Mutating a nanobody against Arabidopsis cysteine-rich repeat secretory protein 8

The target is the Gnk2-homologous domain of cysteine-rich repeat secretory protein 8 from Arabidopsis thaliana.

Target sequence: MATFCDDRLSDNFTQTSSYKANRETLLSSLRDRSSLGTYSNATIGLSPDTVYGMFLCRGDLTKTSCSDCVKTATLEITKNNNCTSRKTALIFYEECMVRYSNVSF

Starting nanobody: QVQLVESGGGLVQPGGSLRLSCAASGFTISNYAMIWVRQAPGKGPEWIAYIYDDYILYRDDSTKGRFTISRDNAKNTLYLQMTSLKPEDTALYYCARLPNSRSPSGYRGPGTQVTVSS

This is the structural model for those sequences.
Amino acid sequence: MATFCDDRLSDNFTQTSSYKANRETLLSSLRDRSSLGTYSNATIGLSPDTVYGMFLCRGDLTKTSCSDCVKTATLEITKNNNCTSRKTALIFYEECMVRYSNVSF
Amino acid sequence: QVQLVESGGGLVQPGGSLRLSCAASGFTISNYAMIWVRQAPGKGPEWIAYIYDDYILYRDDSTKGRFTISRDNAKNTLYLQMTSLKPEDTALYYCARLPNSRSPSGYRGPGTQVTVSS
């Protein structure tokens, strides 16, 4: 229950698509920003391969705890077999959450 | 012992409204991140809304326009107010306390069925 791939509205992308590259850039950006604050969002790439993403940590976490959770979440969100090629995915932990999508939120 | 019990589901006509409740025991609901999730037969689980402290997130703008998450800390209860219900909203709705980053286990209730049909 920690991971959701939005299968109602999400499309798959190919393994070599611009979208895949943009998602990797987005998730890396979120990891870097997680040491700076408890919330951030990012937008990577141009239409039709734009990726939107965010993370949120609990406000009572240390910078180290937030960064550790977001690093784990951003790695695990793409390792789940249901989400590997999905254009939209979300992972929830009690301490933090990470989301990416091809649709702005 | 952690327990979540949902209620307020039922049969409703398109355009109708329902308020779902999630009564929590064994923990203080305001200390944890909580979500509403739904699952229709033959489909994967679909998150709807998230609340932690002052932060509220919805799946998308369509959900935000029709569904409202809230909680009552005095009653230790989470709510989902649903309006303008559509047949595609038919699903089992459940609340969950999210797992932590070191443990894959979360806590969820058994759910309450929402059926939107003429």

All structures and changes in binding here come from prediction, not measurement.

Step 1. What is the verdict on S101Y, in the binder's CDR3?

Prediction: Highly beneficial. The starting design has no reliable placement on the target, whereas the tyrosine lies against target D68, C69, T72, Y93 and E95, and its backbone hydrogen-bonds to E95. A broad ring reaching from helix to loop plausibly anchors the binder. This variant becomes the incumbent, the design on which the next mutation is made.

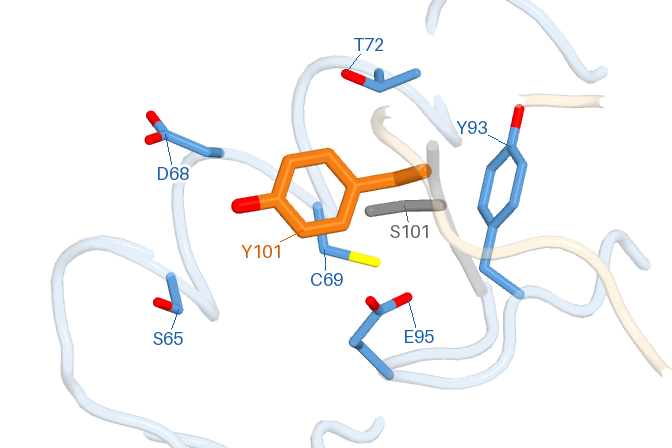
S101Y, with the old side chain gray, the new one orange, and target S65, D68, C69, T72, Y93 and E95 blue. Throughout, dashed lines are the polar contacts of just the one model drawn; only those that persist from model to model count as bonds in the text.

Step 2. Is A33R, in CDR1, expected to make the association less stable?

Prediction: Yes, less stable. The alanine rests against target E94. Arginine keeps that contact and hydrogen-bonds to the E94 backbone, but also presses against target R58, and the repulsion may outweigh the gain. Binder Y50 loses its own bond to that backbone. Alanine stays.

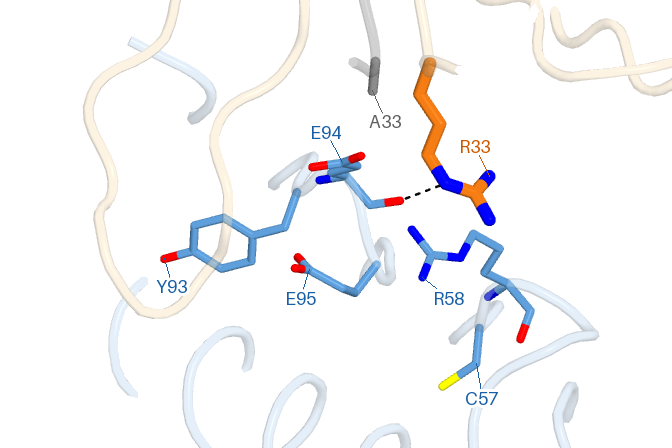
A33R beside target R58 and E94.

Step 3. Should the CDR3 variant L98I be predicted to bind less or more avidly than the incumbent?

Prediction: Far less avidly. Leucine touches target F92; isoleucine touches F92 and Y93, while binder A33 loses target E94. Branching next to the backbone might shift the loop, though the contacts hardly explain so large a drop. Leucine stays.

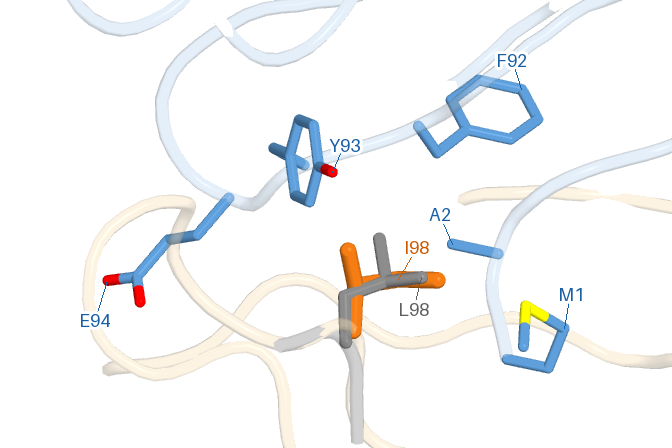
L98I near target F92, Y93 and E94.

Step 4. Does L57Y, in CDR2, make the modelled binder stick better?

Prediction: No, binding worsens. Leucine only grazes target F92, and tyrosine settles against target L56. Elsewhere, target R8 loses both a salt bridge with binder E46 and an unfavorable proximity to binder R38, so the cause is unclear. The mutation is dropped.

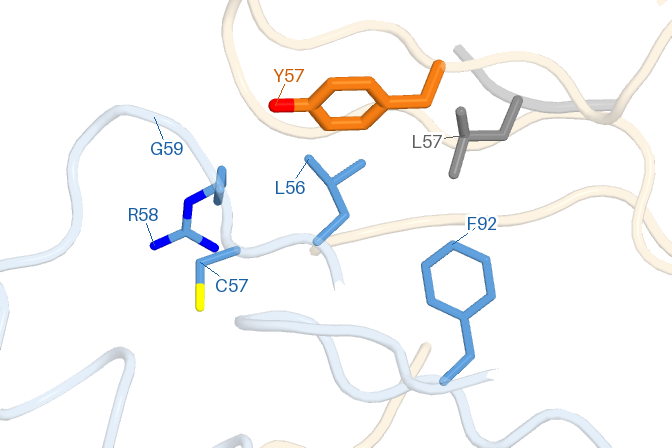
L57Y near target L56 and F92.

Step 5. What is the verdict on N100S, in CDR3?

Prediction: Beneficial. Asparagine merely brushes target Y93, E94 and E95, while serine hydrogen-bonds to E95. A small hydroxyl seems well suited to this carboxylate. Both charge contacts with target R8 vanish here too, so their loss need not be costly. S100 joins Y101 in the incumbent.

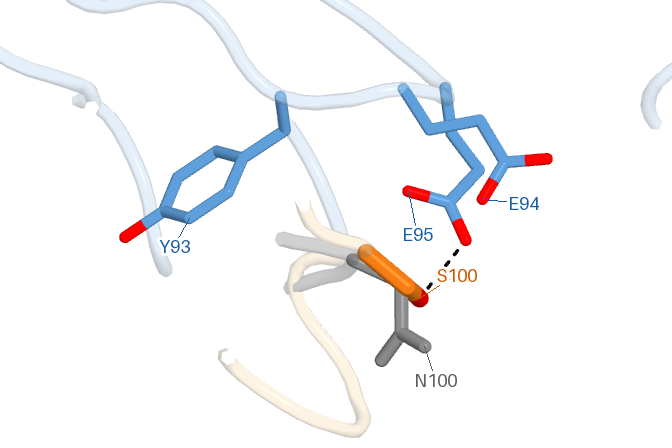
N100S beside target Y93, E94 and E95.

Step 6. Is L98P expected to destabilize the association?

Prediction: No, it becomes more stable. Proline keeps leucine's contact with target F92 and adds Y93. Binder Y50 also reaches target L56 and M97, and binder Y52 hydrogen-bonds to the backbone of target G59. Since isoleucine reaches Y93 too, the benefit more likely comes from proline shaping the loop and improving the fit elsewhere. P98 is carried forward.

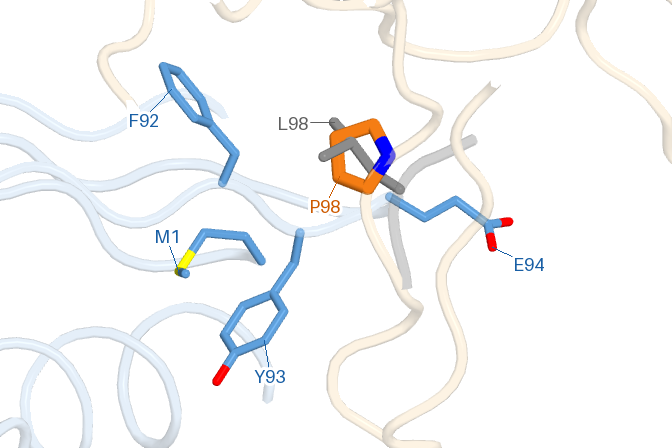
L98P near target F92 and Y93.

Step 7. Is the computed binding of I35V, in CDR1, less or more avid than the incumbent's?

Prediction: About equally avid. Isoleucine touches target F4 and F92, and the shorter valine keeps only F92. Binder Y50 loses target L56 and M97 as well, so some hydrophobic contact appears dispensable. Isoleucine stays.

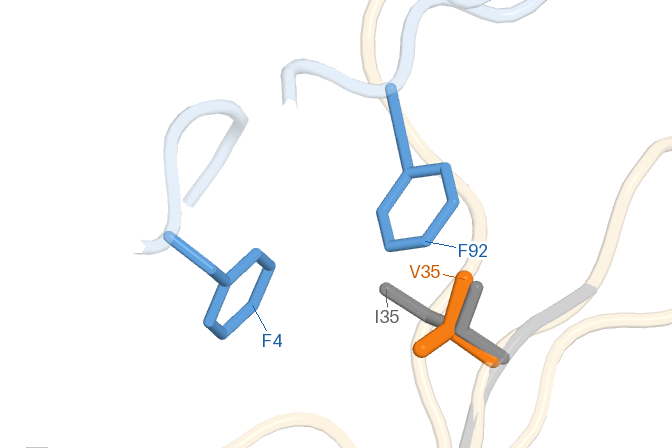
I35V beside target F4 and F92.

Step 8. Does S100H help the modelled binder stick?

Prediction: No, it makes binding worse. Histidine hydrogen-bonds to target E95 as serine does and also leans on it, while binder P99 gains target Y93. These added contacts do not explain the decline; perhaps the ring is too bulky here. Serine stays.

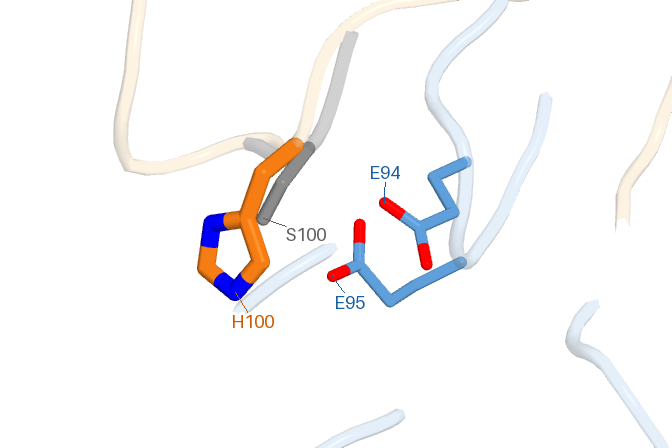
S100H beside target E94 and E95.

Step 9. What is the verdict on Y101N?

Prediction: Highly detrimental. The backbone bond to target E95 survives, but all of tyrosine's packing against target D68, C69, T72, Y93 and E95 disappears. A new hydrogen bond from binder Y52 to target D60 evidently cannot compensate. Tyrosine stays.

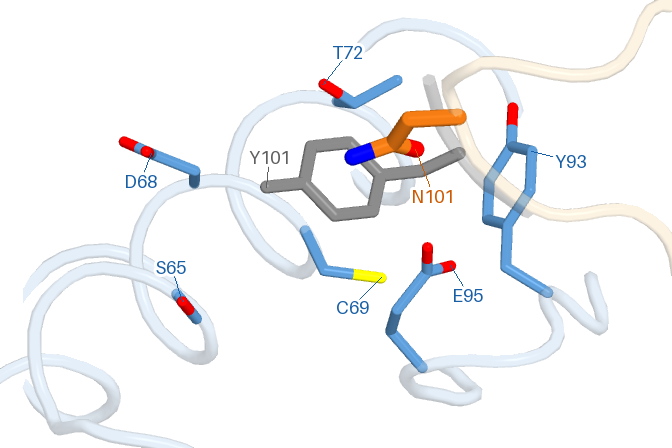
Y101N among target D68, C69, T72, Y93 and E95.

Step 10. Is Y58F, in CDR2, expected to make the association less stable?

Prediction: No, stability is about the same. Either ring only skims target R99, so the hydroxyl seems to contribute little. Binder Y50 loses target L56 at no apparent cost. The incumbent stands.

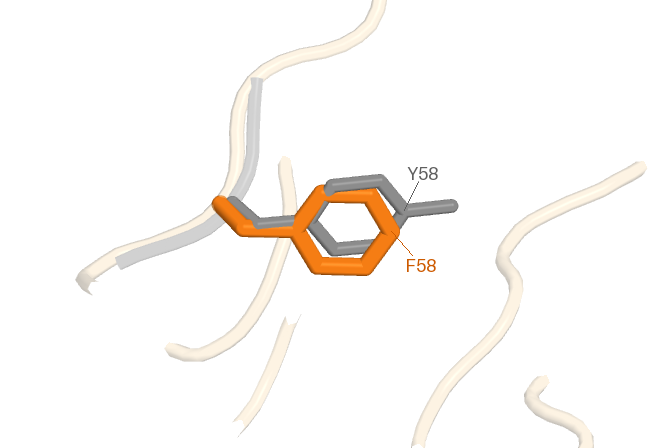
Y58F, with no target residue close enough to draw.

Step 11. With S100 and P98 now in the binder, is L57Y predicted to bind less or more avidly than the incumbent?

Prediction: About equally avidly. Leucine now rests on target M97, and tyrosine trades that for target M54, apparently an even exchange. The contrast with step 4 suggests that a mutation's effect depends on the design around it. Leucine stays.

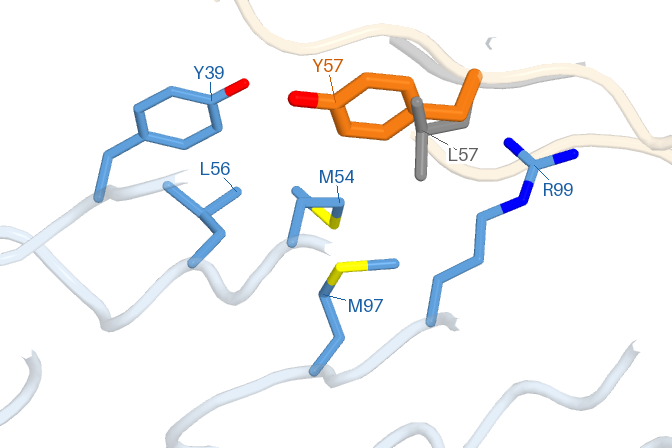
L57Y near target M54, L56 and M97.

Step 12. Does Y50F, in CDR2, tighten the modelled binder's hold?

Prediction: No, binding stays roughly where it was. Phenylalanine keeps tyrosine's contacts with target L56 and F92 but loses M97, and binder Y52 loses its bond to target G59. The ring seems to matter more than its hydroxyl. The incumbent is unchanged.

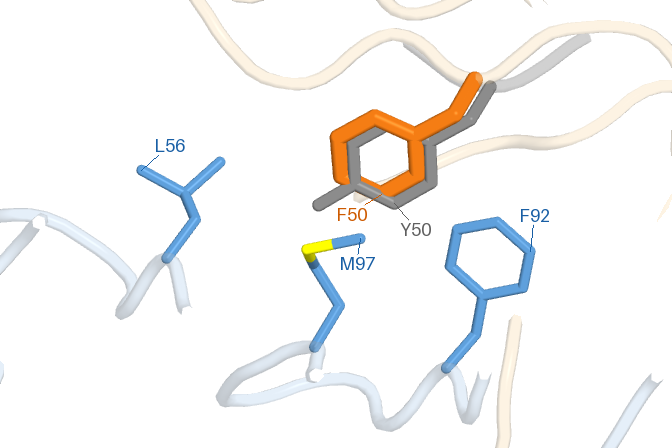
Y50F beside target L56, F92 and M97.

Step 13. What is the verdict on Y101R?

Prediction: Highly detrimental. Arginine keeps the contacts with target D68, C69, T72 and Y93 and the backbone bond to E95, but no longer lies against E95. Binder S100 swaps its bond to target E95 for contact with E94. Despite acidic neighbors, a flexible positive chain seems a poor substitute for the ring, which is retained.

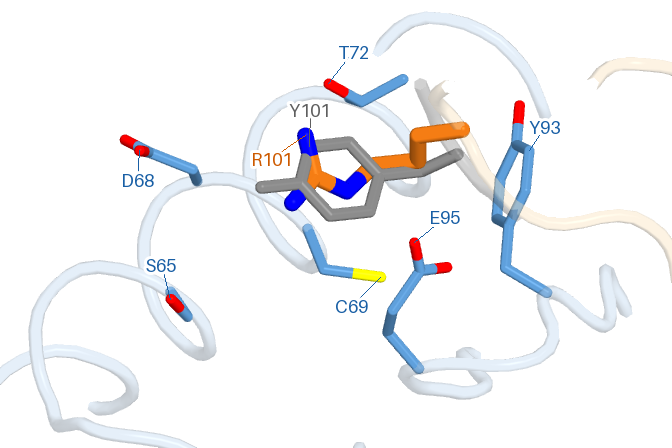
Y101R among target D68, C69, T72, Y93 and E95.

Step 14. Is Y101M expected to make the complex less stable?

Prediction: Yes, less stable. Methionine preserves tyrosine's contacts except that with target T72. Its nonpolar chain probably covers the patch only in part, lacking the ring's breadth and rigidity. Tyrosine stays.

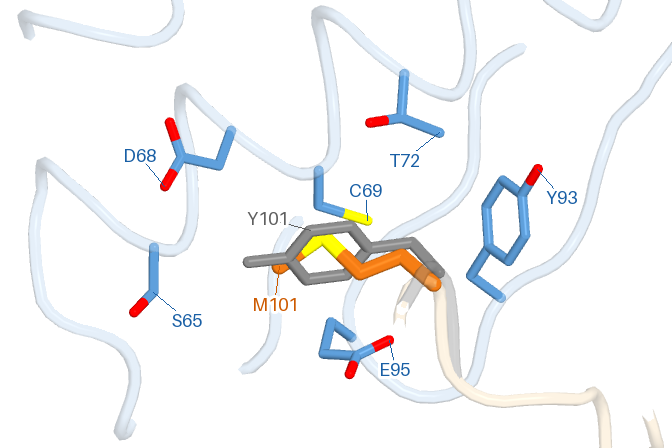
Y101M among target D68, C69, T72, Y93 and E95.

Step 15. Is the S100D variant predicted to bind less or more avidly than the incumbent?

Prediction: Less avidly. Serine's hydrogen bond to target E95 gives way to a negative charge beside target E94 and E95. Repulsion likely outweighs the contact that binder P99 gains with target Y93. Serine stays.

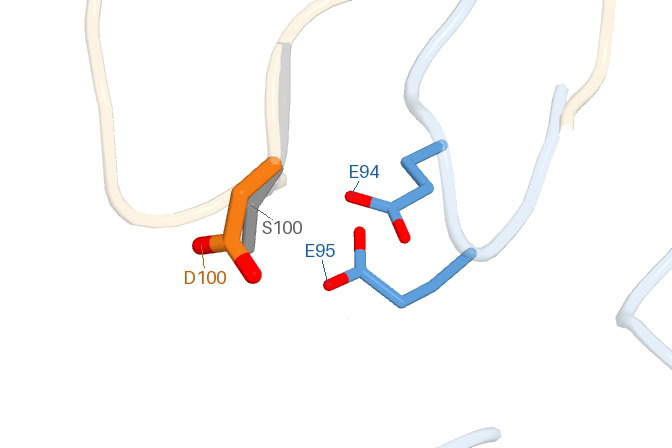
S100D beside target E94 and E95.

Step 16. Does S105Y, in CDR3, make the modelled binder stick better?

Prediction: No, binding is roughly unchanged. Neither residue makes lasting contact with the target, so the ring presumably has nothing to grip. The mutation is not kept.

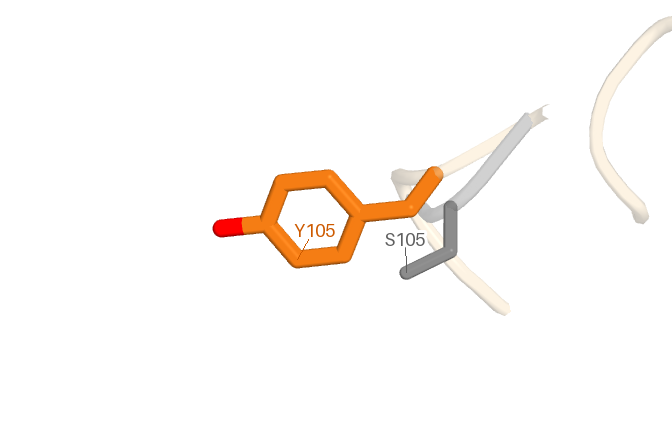
S105Y, with no target residue close enough to draw.

Step 17. What is the verdict on Y58D?

Prediction: Neutral. Aspartate gives up tyrosine's faint contact with target R99. Binder Y50, L57 and R59 lose their respective contacts with target L56, M97 and R99, and binder D61 nears the similarly charged target D6. That all this costs so little suggests a tolerant part of the interface. The incumbent stands.

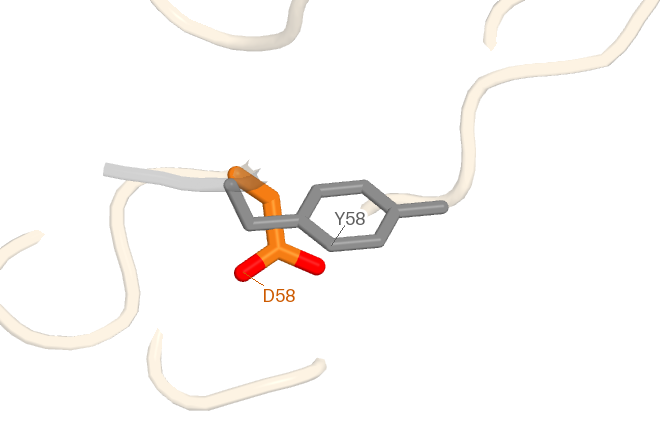
Y58D, with no target residue close enough to draw.

Step 18. Is Y101S expected to make the association less stable?

Prediction: Yes, less stable. Serine still touches target C69, T72 and Y93, keeps the backbone bond to E95 and adds a side-chain bond to it. It loses tyrosine's packing against D68 and E95, which the new bond apparently cannot replace. Tyrosine stays.

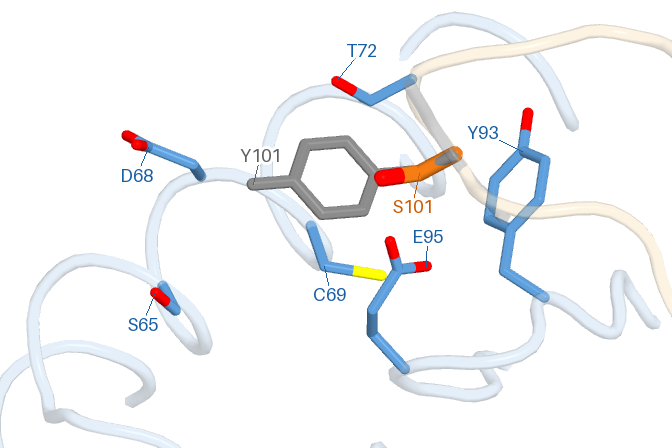
Y101S among target D68, C69, T72, Y93 and E95.

The best design overall is the incumbent from step 6, carrying L98P, N100S and S101Y. It is predicted to bind far better than the start, with a confidently modelled interface.

Final nanobody: QVQLVESGGGLVQPGGSLRLSCAASGFTISNYAMIWVRQAPGKGPEWIAYIYDDYILYRDDSTKGRFTISRDNAKNTLYLQMTSLKPEDTALYYCARPPSYRSPSGYRGPGTQVTVSS

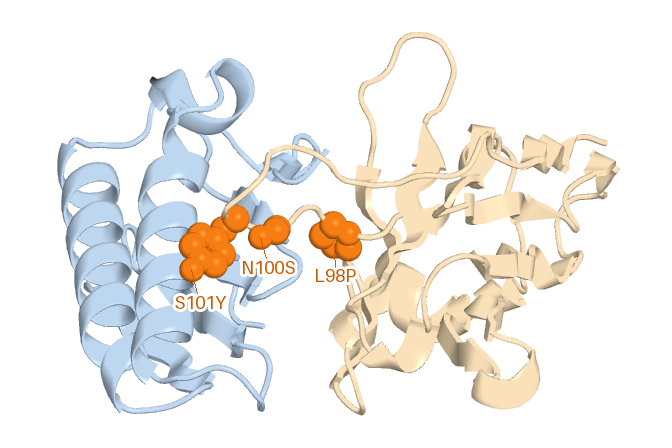
The final complex, with the target pale blue, the binder pale orange, and the side chains changed by L98P, N100S and S101Y as orange spheres.

The predictions favor a binder whose CDR3 fits along target F92 to E95 and reaches the neighboring helix. They prefer tyrosine at binder position 101, a small hydrogen-bond donor such as serine at 100, and proline at 98. Alongside these, binder P99 pairs backbone to backbone with target E94, and binder R102 forms a salt bridge with target E95, though neither is varied here.

Hydrophobic side chains supply much of the remaining modelled interface: binder I35, V37, W47, Y50, Y55 and L57 together cover target F4, L56, L90, F92 and M97. Valine at binder position 35, phenylalanine at 50 and the mutations tried at 58 and 105 are tolerated without predicted gain. The predictions disfavor arginine at binder position 33, near target R58, as well as aspartate or histidine at binder position 100, isoleucine at 98, and every tested replacement of binder Y101, especially asparagine and arginine.